# Side-chain changes in a minibinder against a DUF3024 protein

The target is a bacterial DUF3024 domain-containing protein.

Target sequence: MALSEFERKRVEKVMEAFMERRRPPAHVRDRLDFVWRLEGQSVSLYEVRPLMDDASRIVENPVFKATFVRKSGRWKLYWQRADLKWHGYDPHPELASLEDVLQVVEKDEYACFFG

Starting binder: MRIIYKGEVKGNNGDIAYLIVEMDDDDGDIYRYYSEVDGEKREISSDEALESLQELYMKAQNPEDRLILEALIDIATR

Backbone model:
Amino acid sequence: MALSEFERKRVEKVMEAFMERRRPPAHVRDRLDFVWRLEGQSVSLYEVRPLMDDASRIVENPVFKATFVRKSGRWKLYWQRADLKWHGYDPHPELASLEDVLQVVEKDEYACFFG
Amino acid sequence: MRIIYKGEVKGNNGDIAYLIVEMDDDDGDIYRYYSEVDGEKREISSDEALESLQELYMKAQNPEDRLILEALIDIATR
Repeated sequence: MALSEFERKRVEKVMEAFMERRRPPAHVRDRLDFVWRLEGQSVSLYEVRPLMDDASRIVENPVFKATFVRKSGRWKLYWQRADLKWHGYDPHPELASLEDVLQVVEKDEYACFFG
Repeated sequence: MRIIYKGEVKGNNGDIAYLIVEMDDDDGDIYRYYSEVDGEKREISSDEALESLQELYMKAQNPEDRLILEALIDIATR
């Protein structure tokens, strides 16, 4: 089942508030920015930078993916490891809300999301 | 139908009332609104629900609650 209108709008409000506090100042954004996406039941965040060897090329580096589980109302949290695959985030594999996911990601206790 | 929000508002004559927002279990685009006083529910329009949602938003102190109420207000005004 796809996200409901309420679930989508709640995600949008939460992520818009996060982006407002997380995006760097406008004069930095050509060197470092963030984008987020909602695809199906998954929210993902990417760090946006020019390539070191070719500044005309922009790359998006995954920070996290969180997947909503409607049955429980909870969010499964994933991060991308060096193998370029999504892995469950073992310290907090599932959280009660997207807001809780963002707090865990921002704290980044084990340097998994931002390195 | 399941309840996705319940909040205390000022009822007629100063009684305690609750706004209840329900969403269809299968169709996430279907919403119904109720006012509950002393355990008795009365279905209300989206316009009446909007008044209660705005009251709740004005009183909300928790950032998470404010974002939830913004989403509900957007739905009620669509």

All structures and binding outcomes here are computational predictions, not measurements.

(1) The first variant carries p.Met23Gln and p.Ala71Val. In the starting binder, Met23 on strand 2 touches target Ser4, and Ala71 on helix 2 meets target Phe6 and Lys9. Against the target, the pair makes for a better predicted binder and becomes the parent, the design on which further changes are made. Gln23 hydrogen-bonds to target Ser4 and Glu7, while the larger Val71 also reaches target Lys13. Polar pairing, fuller packing or both may contribute.

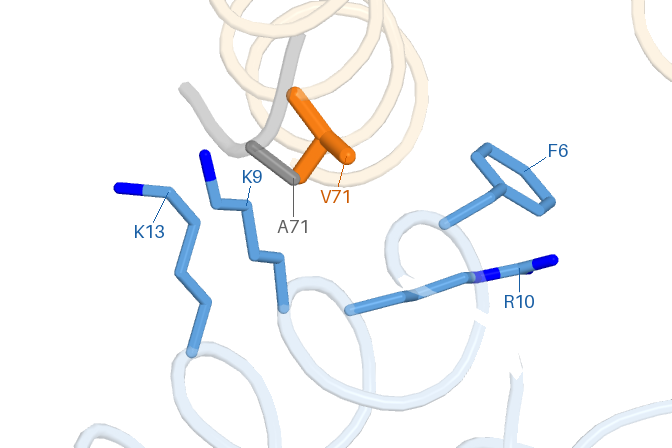
Change p.Ala71Val beside target Phe6, Lys9, Arg10 and Lys13, with the old side chain gray, the new one orange and target residues blue. Each close-up shows one of several predicted models, with close polar atoms joined by dashes; a bond that most other predictions lack is treated as absent in the text.

(2) Changes p.Glu64Ile and p.Ile75Leu alter helix 2, where Glu64 forms a salt bridge with target Arg10 and Ile75 contacts target Glu5 and Phe6. Their effect on predicted binding is a severe impairment. The binder cannot be placed reliably. Losing the salt bridge may outweigh relief from the like charge of nearby target Glu99.

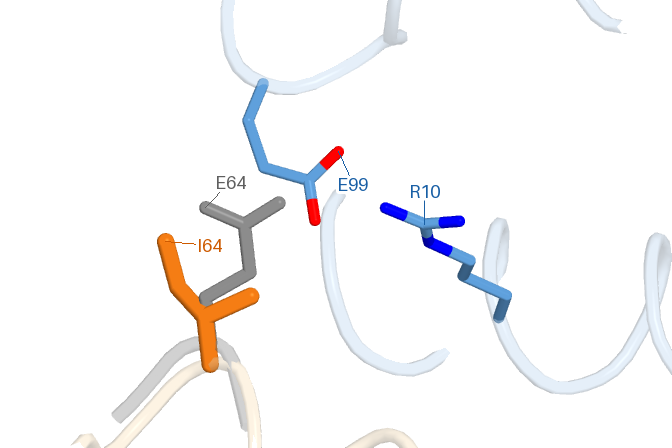
Change p.Glu64Ile with target Arg10 and Glu99.

(3) Consider p.Arg2Trp with p.Asp29Glu. Arg2, on strand 1, lies near target Arg70, while loop residue Asp29 touches target Ser4 and hydrogen-bonds to the backbone of target Glu5. The pair is predicted to hurt binding greatly, and no dependable complex emerges. The bulky indole may fit poorly, or the longer acid may miss the backbone bond.

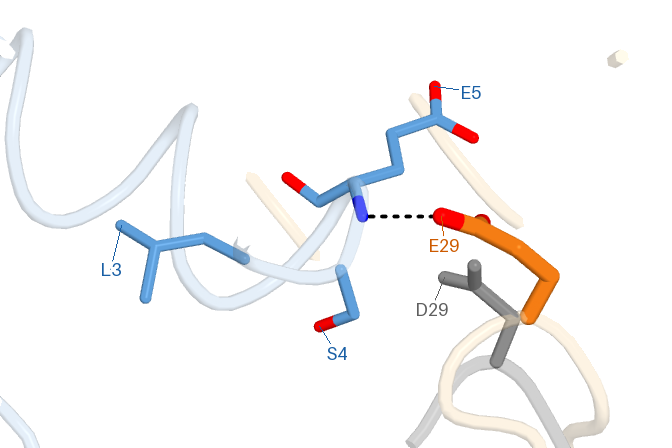
Change p.Asp29Glu with target Leu3, Ser4 and Glu5.

(4) Changes p.Asp25Phe and p.Arg78Trp replace a loop residue that grazes target Arg70 and the terminal residue, which forms a salt bridge with target Glu5. In a word, the prediction is worse. Phe25 rests against target Lys71, but Trp78 finds no lasting partner. Aromatic bulk may be a poor exchange for charge at these edges of the interface.

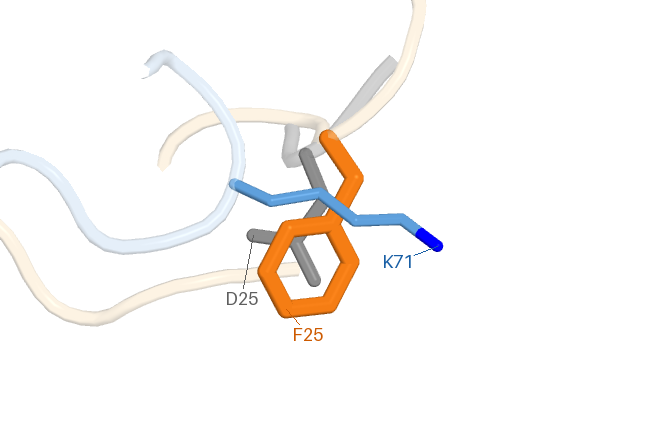
Change p.Asp25Phe with target Lys71.

(5) Changes p.Ile4Ala and p.Gln23Glu affect strand residues that contact target Phe6 and target Ser4 and Glu7, respectively. The prediction flags a large loss of affinity, with the binding mode unresolved. Alanine probably leaves the Phe6 ring less covered, and glutamate would put a negative charge beside target Glu7.

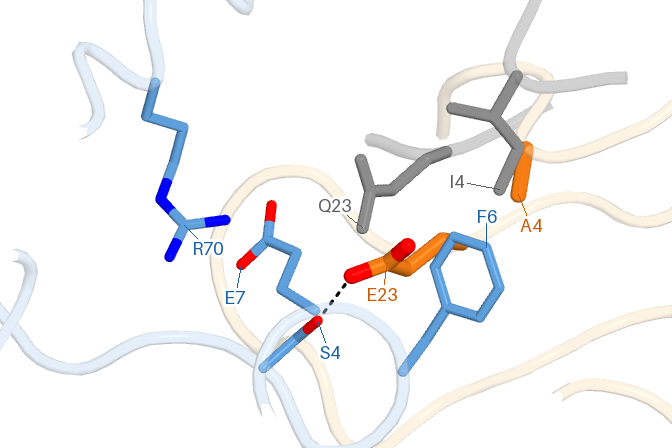
Changes p.Gln23Glu and p.Ile4Ala with target Ser4, Phe6, Glu7 and Arg70.

(6) Changes p.Gln23Phe and p.Glu64Leu replace the partners of target Ser4 and Glu7 and of target Arg10. Against the target, they make for a far worse predicted binder, whose placement is uncertain. Neither hydrophobic side chain can supply the original hydrogen bonds or salt bridge, so either could be responsible.

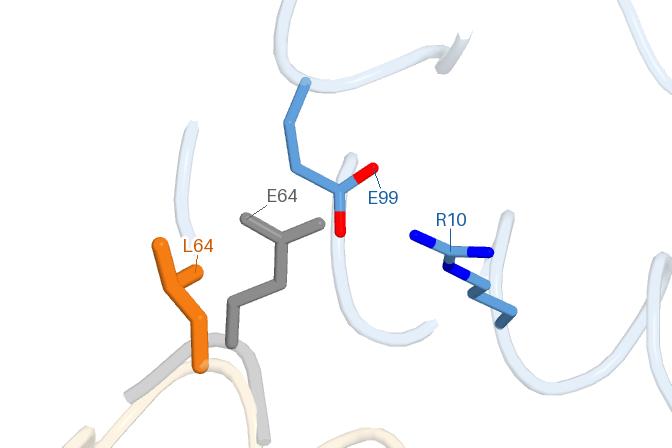
Change p.Glu64Leu laid onto the parent's pose, with target Arg10 and Glu99.

(7) Changes p.Tyr31Ile and p.Asp74Glu come next. Tyr31, on strand 3, touches target Phe6 and hydrogen-bonds to its backbone; Asp74, on helix 2, pairs with target Lys9. Their effect on binding is a probable improvement, and this variant becomes the parent. Ile31 only brushes Phe6, but Glu74 forms salt bridges with target Lys9 and Lys13. The acid's longer reach plausibly helps, although it is not tested alone.

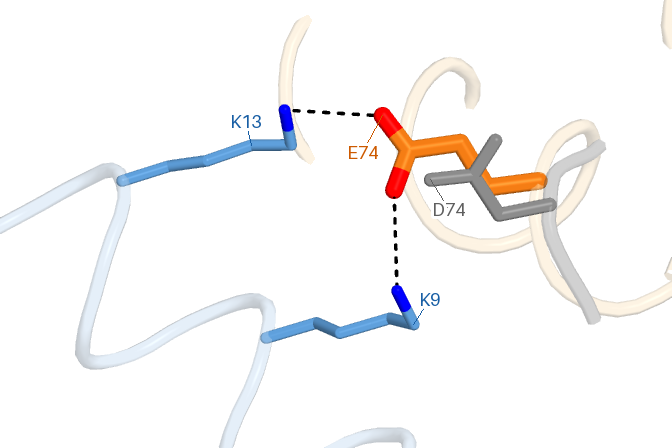
Change p.Asp74Glu with target Lys9 and Lys13.

(8) Consider p.Asp25Gln with p.Leu67Thr. Asp25 skims target Arg70, and Leu67 on helix 2 lies against target Arg10, Lys13 and Val14. The pair is predicted to help binding and is carried forward as the parent. Gln25 hydrogen-bonds to the backbone of target Lys71, as does binder Arg2, which gives up a salt bridge with target Glu7. Thr67 retains only the Lys13 contact. Better attachment to the target loop may outweigh the reduced packing.

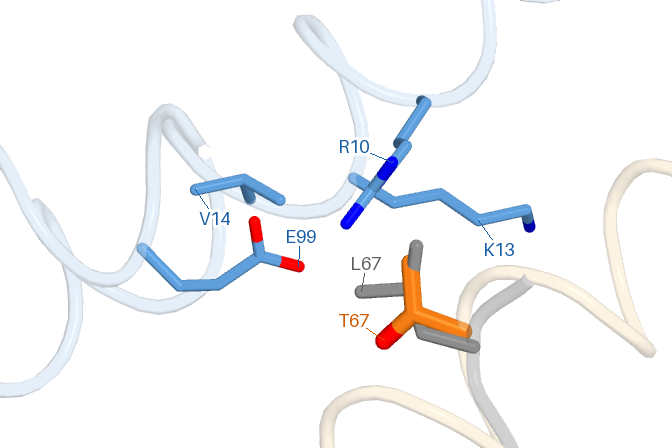
Change p.Leu67Thr with target Arg10, Lys13, Val14 and Glu99.

(9) Changes p.Gln23Arg and p.Val71Ser replace the partner of target Ser4 and Glu7 and a valine seated among target Phe6, Lys9, Arg10 and Lys13. In brief, the prediction is much worse, with no trustworthy arrangement of the chains. Serine probably underfills a hydrophobic site, and arginine may be too long despite a charge that complements Glu7.

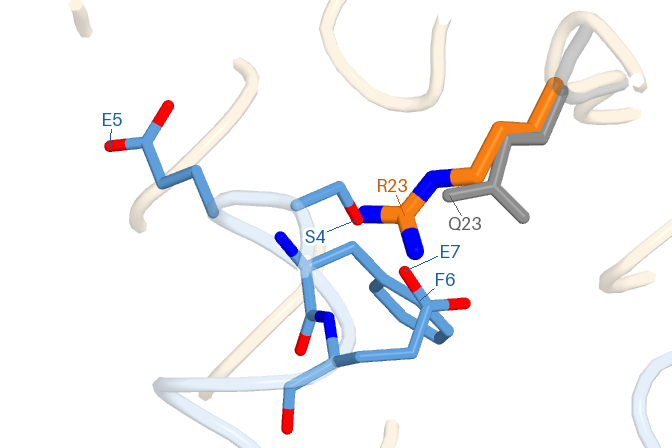
Change p.Gln23Arg laid onto the parent's pose, with target Ser4, Glu5, Phe6 and Glu7.

(10) Changes p.Gln23Gly and p.Arg78Phe remove the side chains that bond to target Ser4 and Glu7 and to target Glu5. The prediction flags a loss of affinity. Neither new residue engages the target consistently, and binder Arg2 loses its bond to the target Lys71 backbone. The missing polar contacts are a likely cause, and glycine may also loosen strand 2.

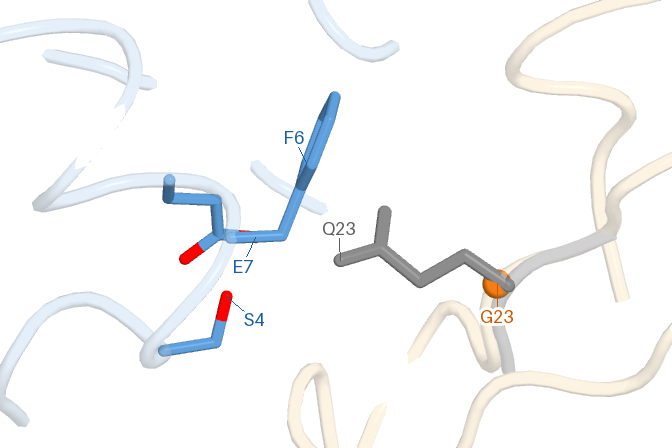
Change p.Gln23Gly with target Ser4, Phe6 and Glu7.

(11) Changes p.Glu70Asp and p.Val71Tyr are neighbors on helix 2. Glu70 pairs with target Lys13, and Val71 sits against target Phe6, Lys9, Arg10 and Lys13. Against the target, they make for a much poorer predicted binder with no well-defined position. Tyrosine probably crowds the valine site, and the shorter acid may fall short of Lys13.

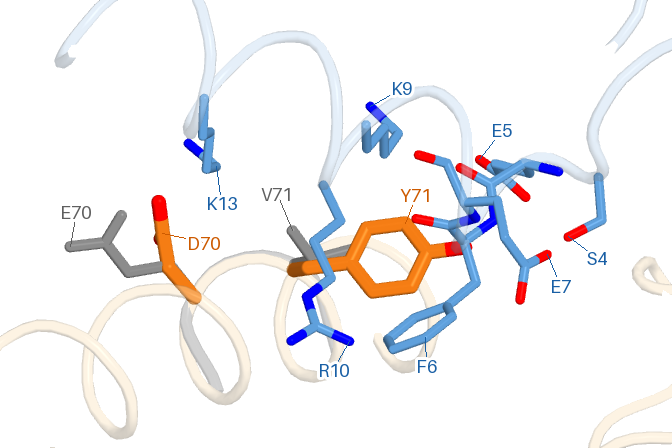
Changes p.Val71Tyr and p.Glu70Asp laid onto the parent's pose, with target residues including Phe6, Lys9, Arg10 and Lys13.

(12) Changes p.Ile4Tyr and p.Val71Tyr replace branched residues that both contact target Phe6. Their effect on predicted binding is a major impairment, and the complex is unresolved. The recurrence with Tyr71 suggests that this site lacks room for a ring, leaving the effect of Tyr4 unknown.

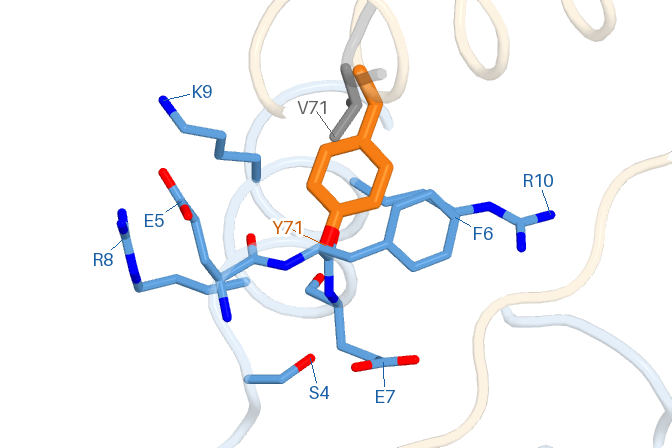
Change p.Val71Tyr laid onto the parent's pose, with target residues including Phe6, Lys9 and Arg10.

(13) Consider p.Asp26Glu with p.Asp29Tyr. In this binder loop, Asp26 makes a backbone hydrogen bond with target Arg70, and Asp29 contacts target Ser4 and the Glu5 backbone. The pair leaves predicted binding about the same and is not retained. Glu26 disengages, while Tyr29 touches target Ser4 and hydrogen-bonds to target Arg70 and the Met1 backbone. Binder Gln25 shifts its bond from target Lys71 to Arg70. Gains and losses appear to balance.

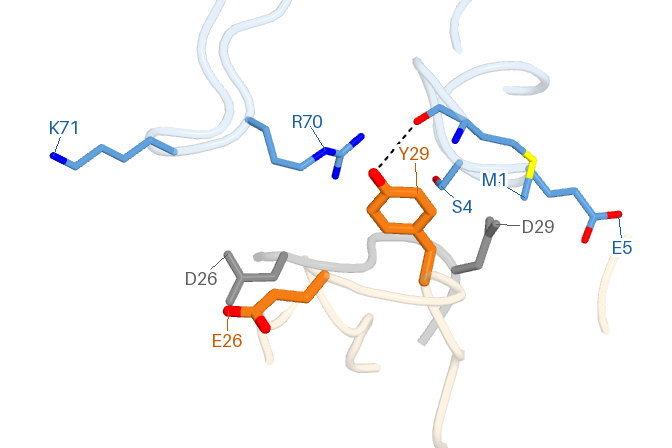
Changes p.Asp29Tyr and p.Asp26Glu with target Met1, Ser4, Glu5, Arg70 and Lys71.

(14) Changes p.Asp26Asn and p.Arg78Ala remove the charges from the partners of target Arg70 and Glu5. In a word, the prediction is neutral, and the parent stays. Asn26 preserves the backbone bond, while Ala78 makes no persistent contact. The terminal salt bridge thus seems dispensable, so its loss alone is unlikely to explain variants 4 and 10.

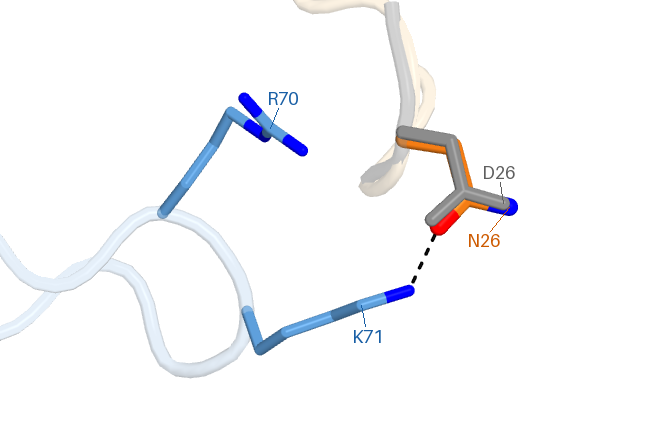
Change p.Asp26Asn with target Arg70 and Lys71.

(15) Changes p.Asp26His and p.Glu70Arg replace the binder acids that contact target Arg70 and Lys13, respectively. The prediction flags essentially no change in affinity, and neither is kept. His26 has only marginal contact with target Arg70. The binder's new Arg70 still lies against target Lys13 despite their like charges, suggesting that the former salt bridge contributes little.

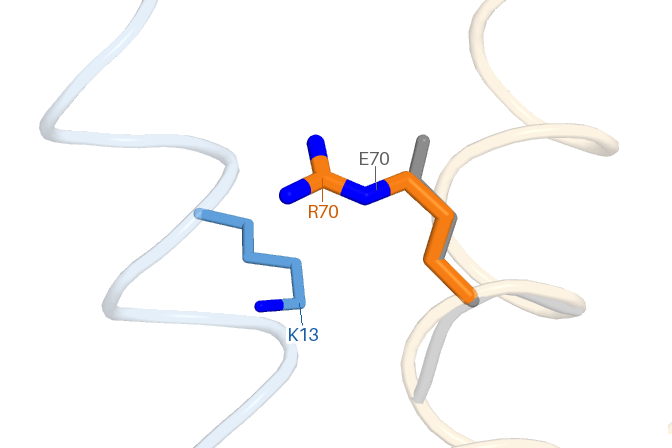
Change p.Glu70Arg with target Lys13.

(16) Changes p.Arg2Tyr and p.Glu74Gln affect separate patches. Arg2 bonds to the backbone of target Arg70 and Lys71 and touches target Ser72, while Glu74 bridges target Lys9 and Lys13. Against the target, they make for a far weaker predicted binder. Tyr2 merely skims target Phe68 and Arg70, Gln74 scarcely reaches the lysines, and binder Gln25 loses its bond to target Lys71. Weakening both polar anchors probably explains the size of the decline.

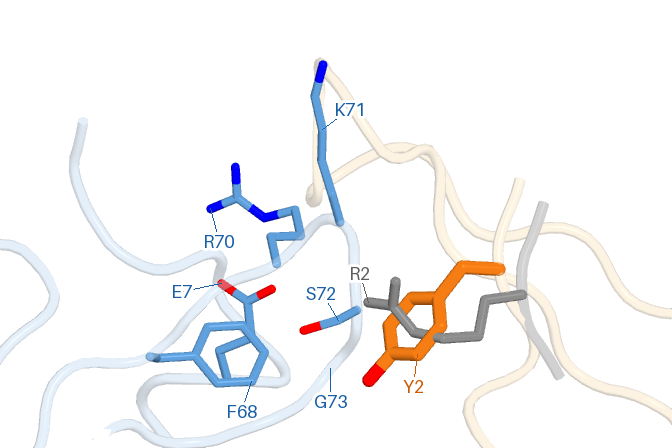
Change p.Arg2Tyr with target Glu7, Phe68, Arg70, Lys71, Ser72 and Gly73.

(17) Changes p.Tyr34Phe and p.Thr67Leu alter a strand 3 residue without regular target contact and a helix residue touching target Lys13. Their effect on binding is a probable impairment. Phe34 remains uninvolved, while Leu67 regains target Arg10 and Val14. The contacts do not explain the decline, although it agrees with variant 8 in favoring the design with threonine.

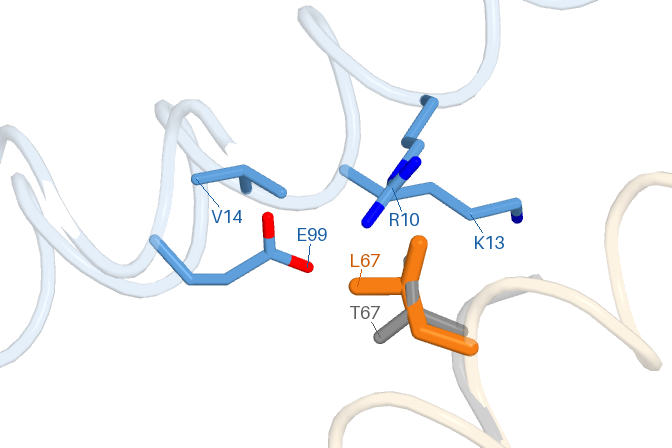
Change p.Thr67Leu with target Arg10, Lys13, Val14 and Glu99.

(18) Consider p.Leu72Ile with p.Ile75Pro. Both original helix residues contact target Phe6, and Ile75 also meets target Glu5. The pair is predicted to hurt binding severely, leaving no credible docked structure. Proline lacks a backbone amide hydrogen and probably distorts the helix, while isoleucine's branching may also disturb the fit around Phe6.

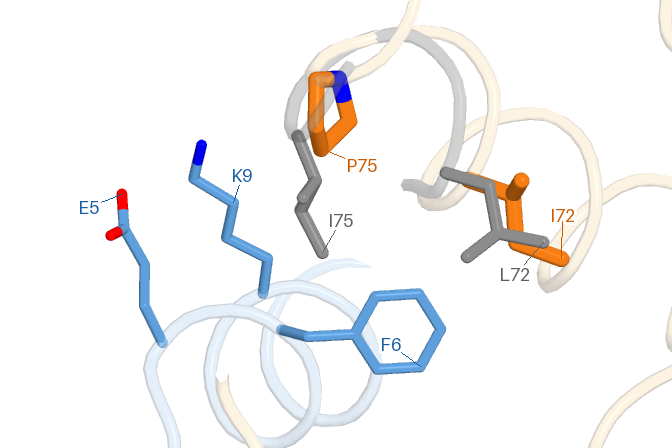
Changes p.Ile75Pro and p.Leu72Ile with target Glu5, Phe6 and Lys9.

(19) Changes p.Arg2His and p.Ile75Leu replace the residue bonded to the backbone of target Arg70 and Lys71 and one resting against target Glu5 and Phe6. In a word, the prediction is worse. Leu75 keeps its contacts and adds target Lys9, whereas His2 only grazes target Arg70. Histidine's shorter reach is the likelier cause, though a cost from leucine cannot be excluded.

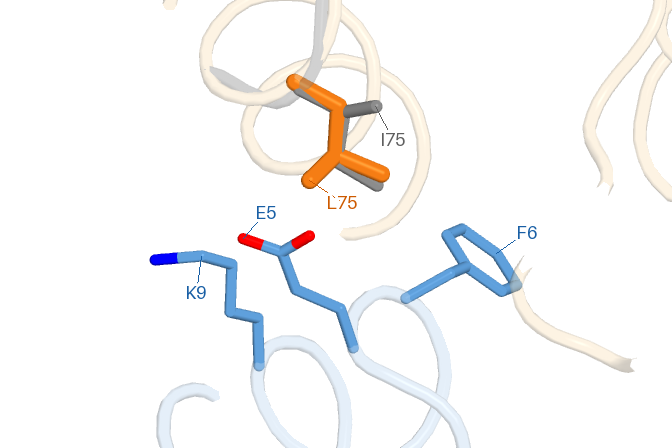
Change p.Ile75Leu with target Glu5, Phe6 and Lys9.

Variant 8 is the best design overall, carrying p.Met23Gln, p.Asp25Gln, p.Tyr31Ile, p.Leu67Thr, p.Ala71Val and p.Asp74Glu. It is predicted to bind far better than the starting design, with a confidently modelled interface.

Final binder: MRIIYKGEVKGNNGDIAYLIVEQDQDDGDIIRYYSEVDGEKREISSDEALESLQELYMKAQNPEDRTILEVLIEIATR

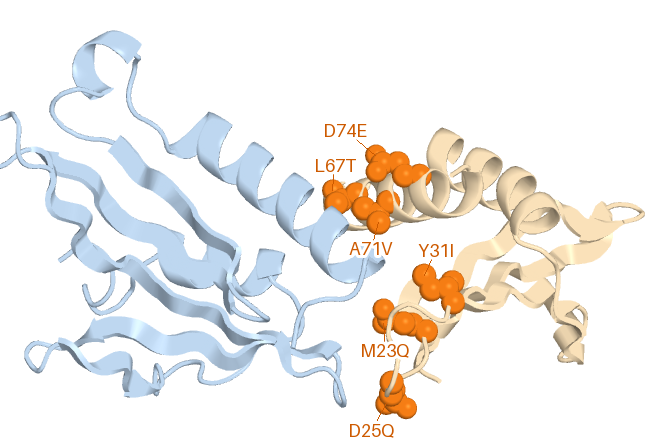
The final complex, with the target pale blue, the binder pale orange and side chains that differ from the start as orange spheres.

The predictions favor a close-fitting aliphatic surface around target Phe6, formed by binder Ile4, Ile68, Val71, Leu72 and Ile75. Around it, they favor acids at binder positions 64 and 74, facing target Arg10 and target Lys9 and Lys13, and neutral glutamine at position 23 for target Ser4 and Glu7. Binder Arg2 and Gln25 supply long hydrogen-bond donors for the backbone of the target's Arg70–Lys71 loop, and a small threonine suffices at position 67. Binder positions 26 and 70 appear tolerant, as do tyrosine at 29 and alanine at 78.

Because every change is tested in a pair, individual assignments remain inferences. On that basis, the predictions disfavor serine or tyrosine at binder position 71, rings at 2 and 78, hydrophobic residues at 64, proline in helix 2, and charge, an aromatic ring or glycine at 23.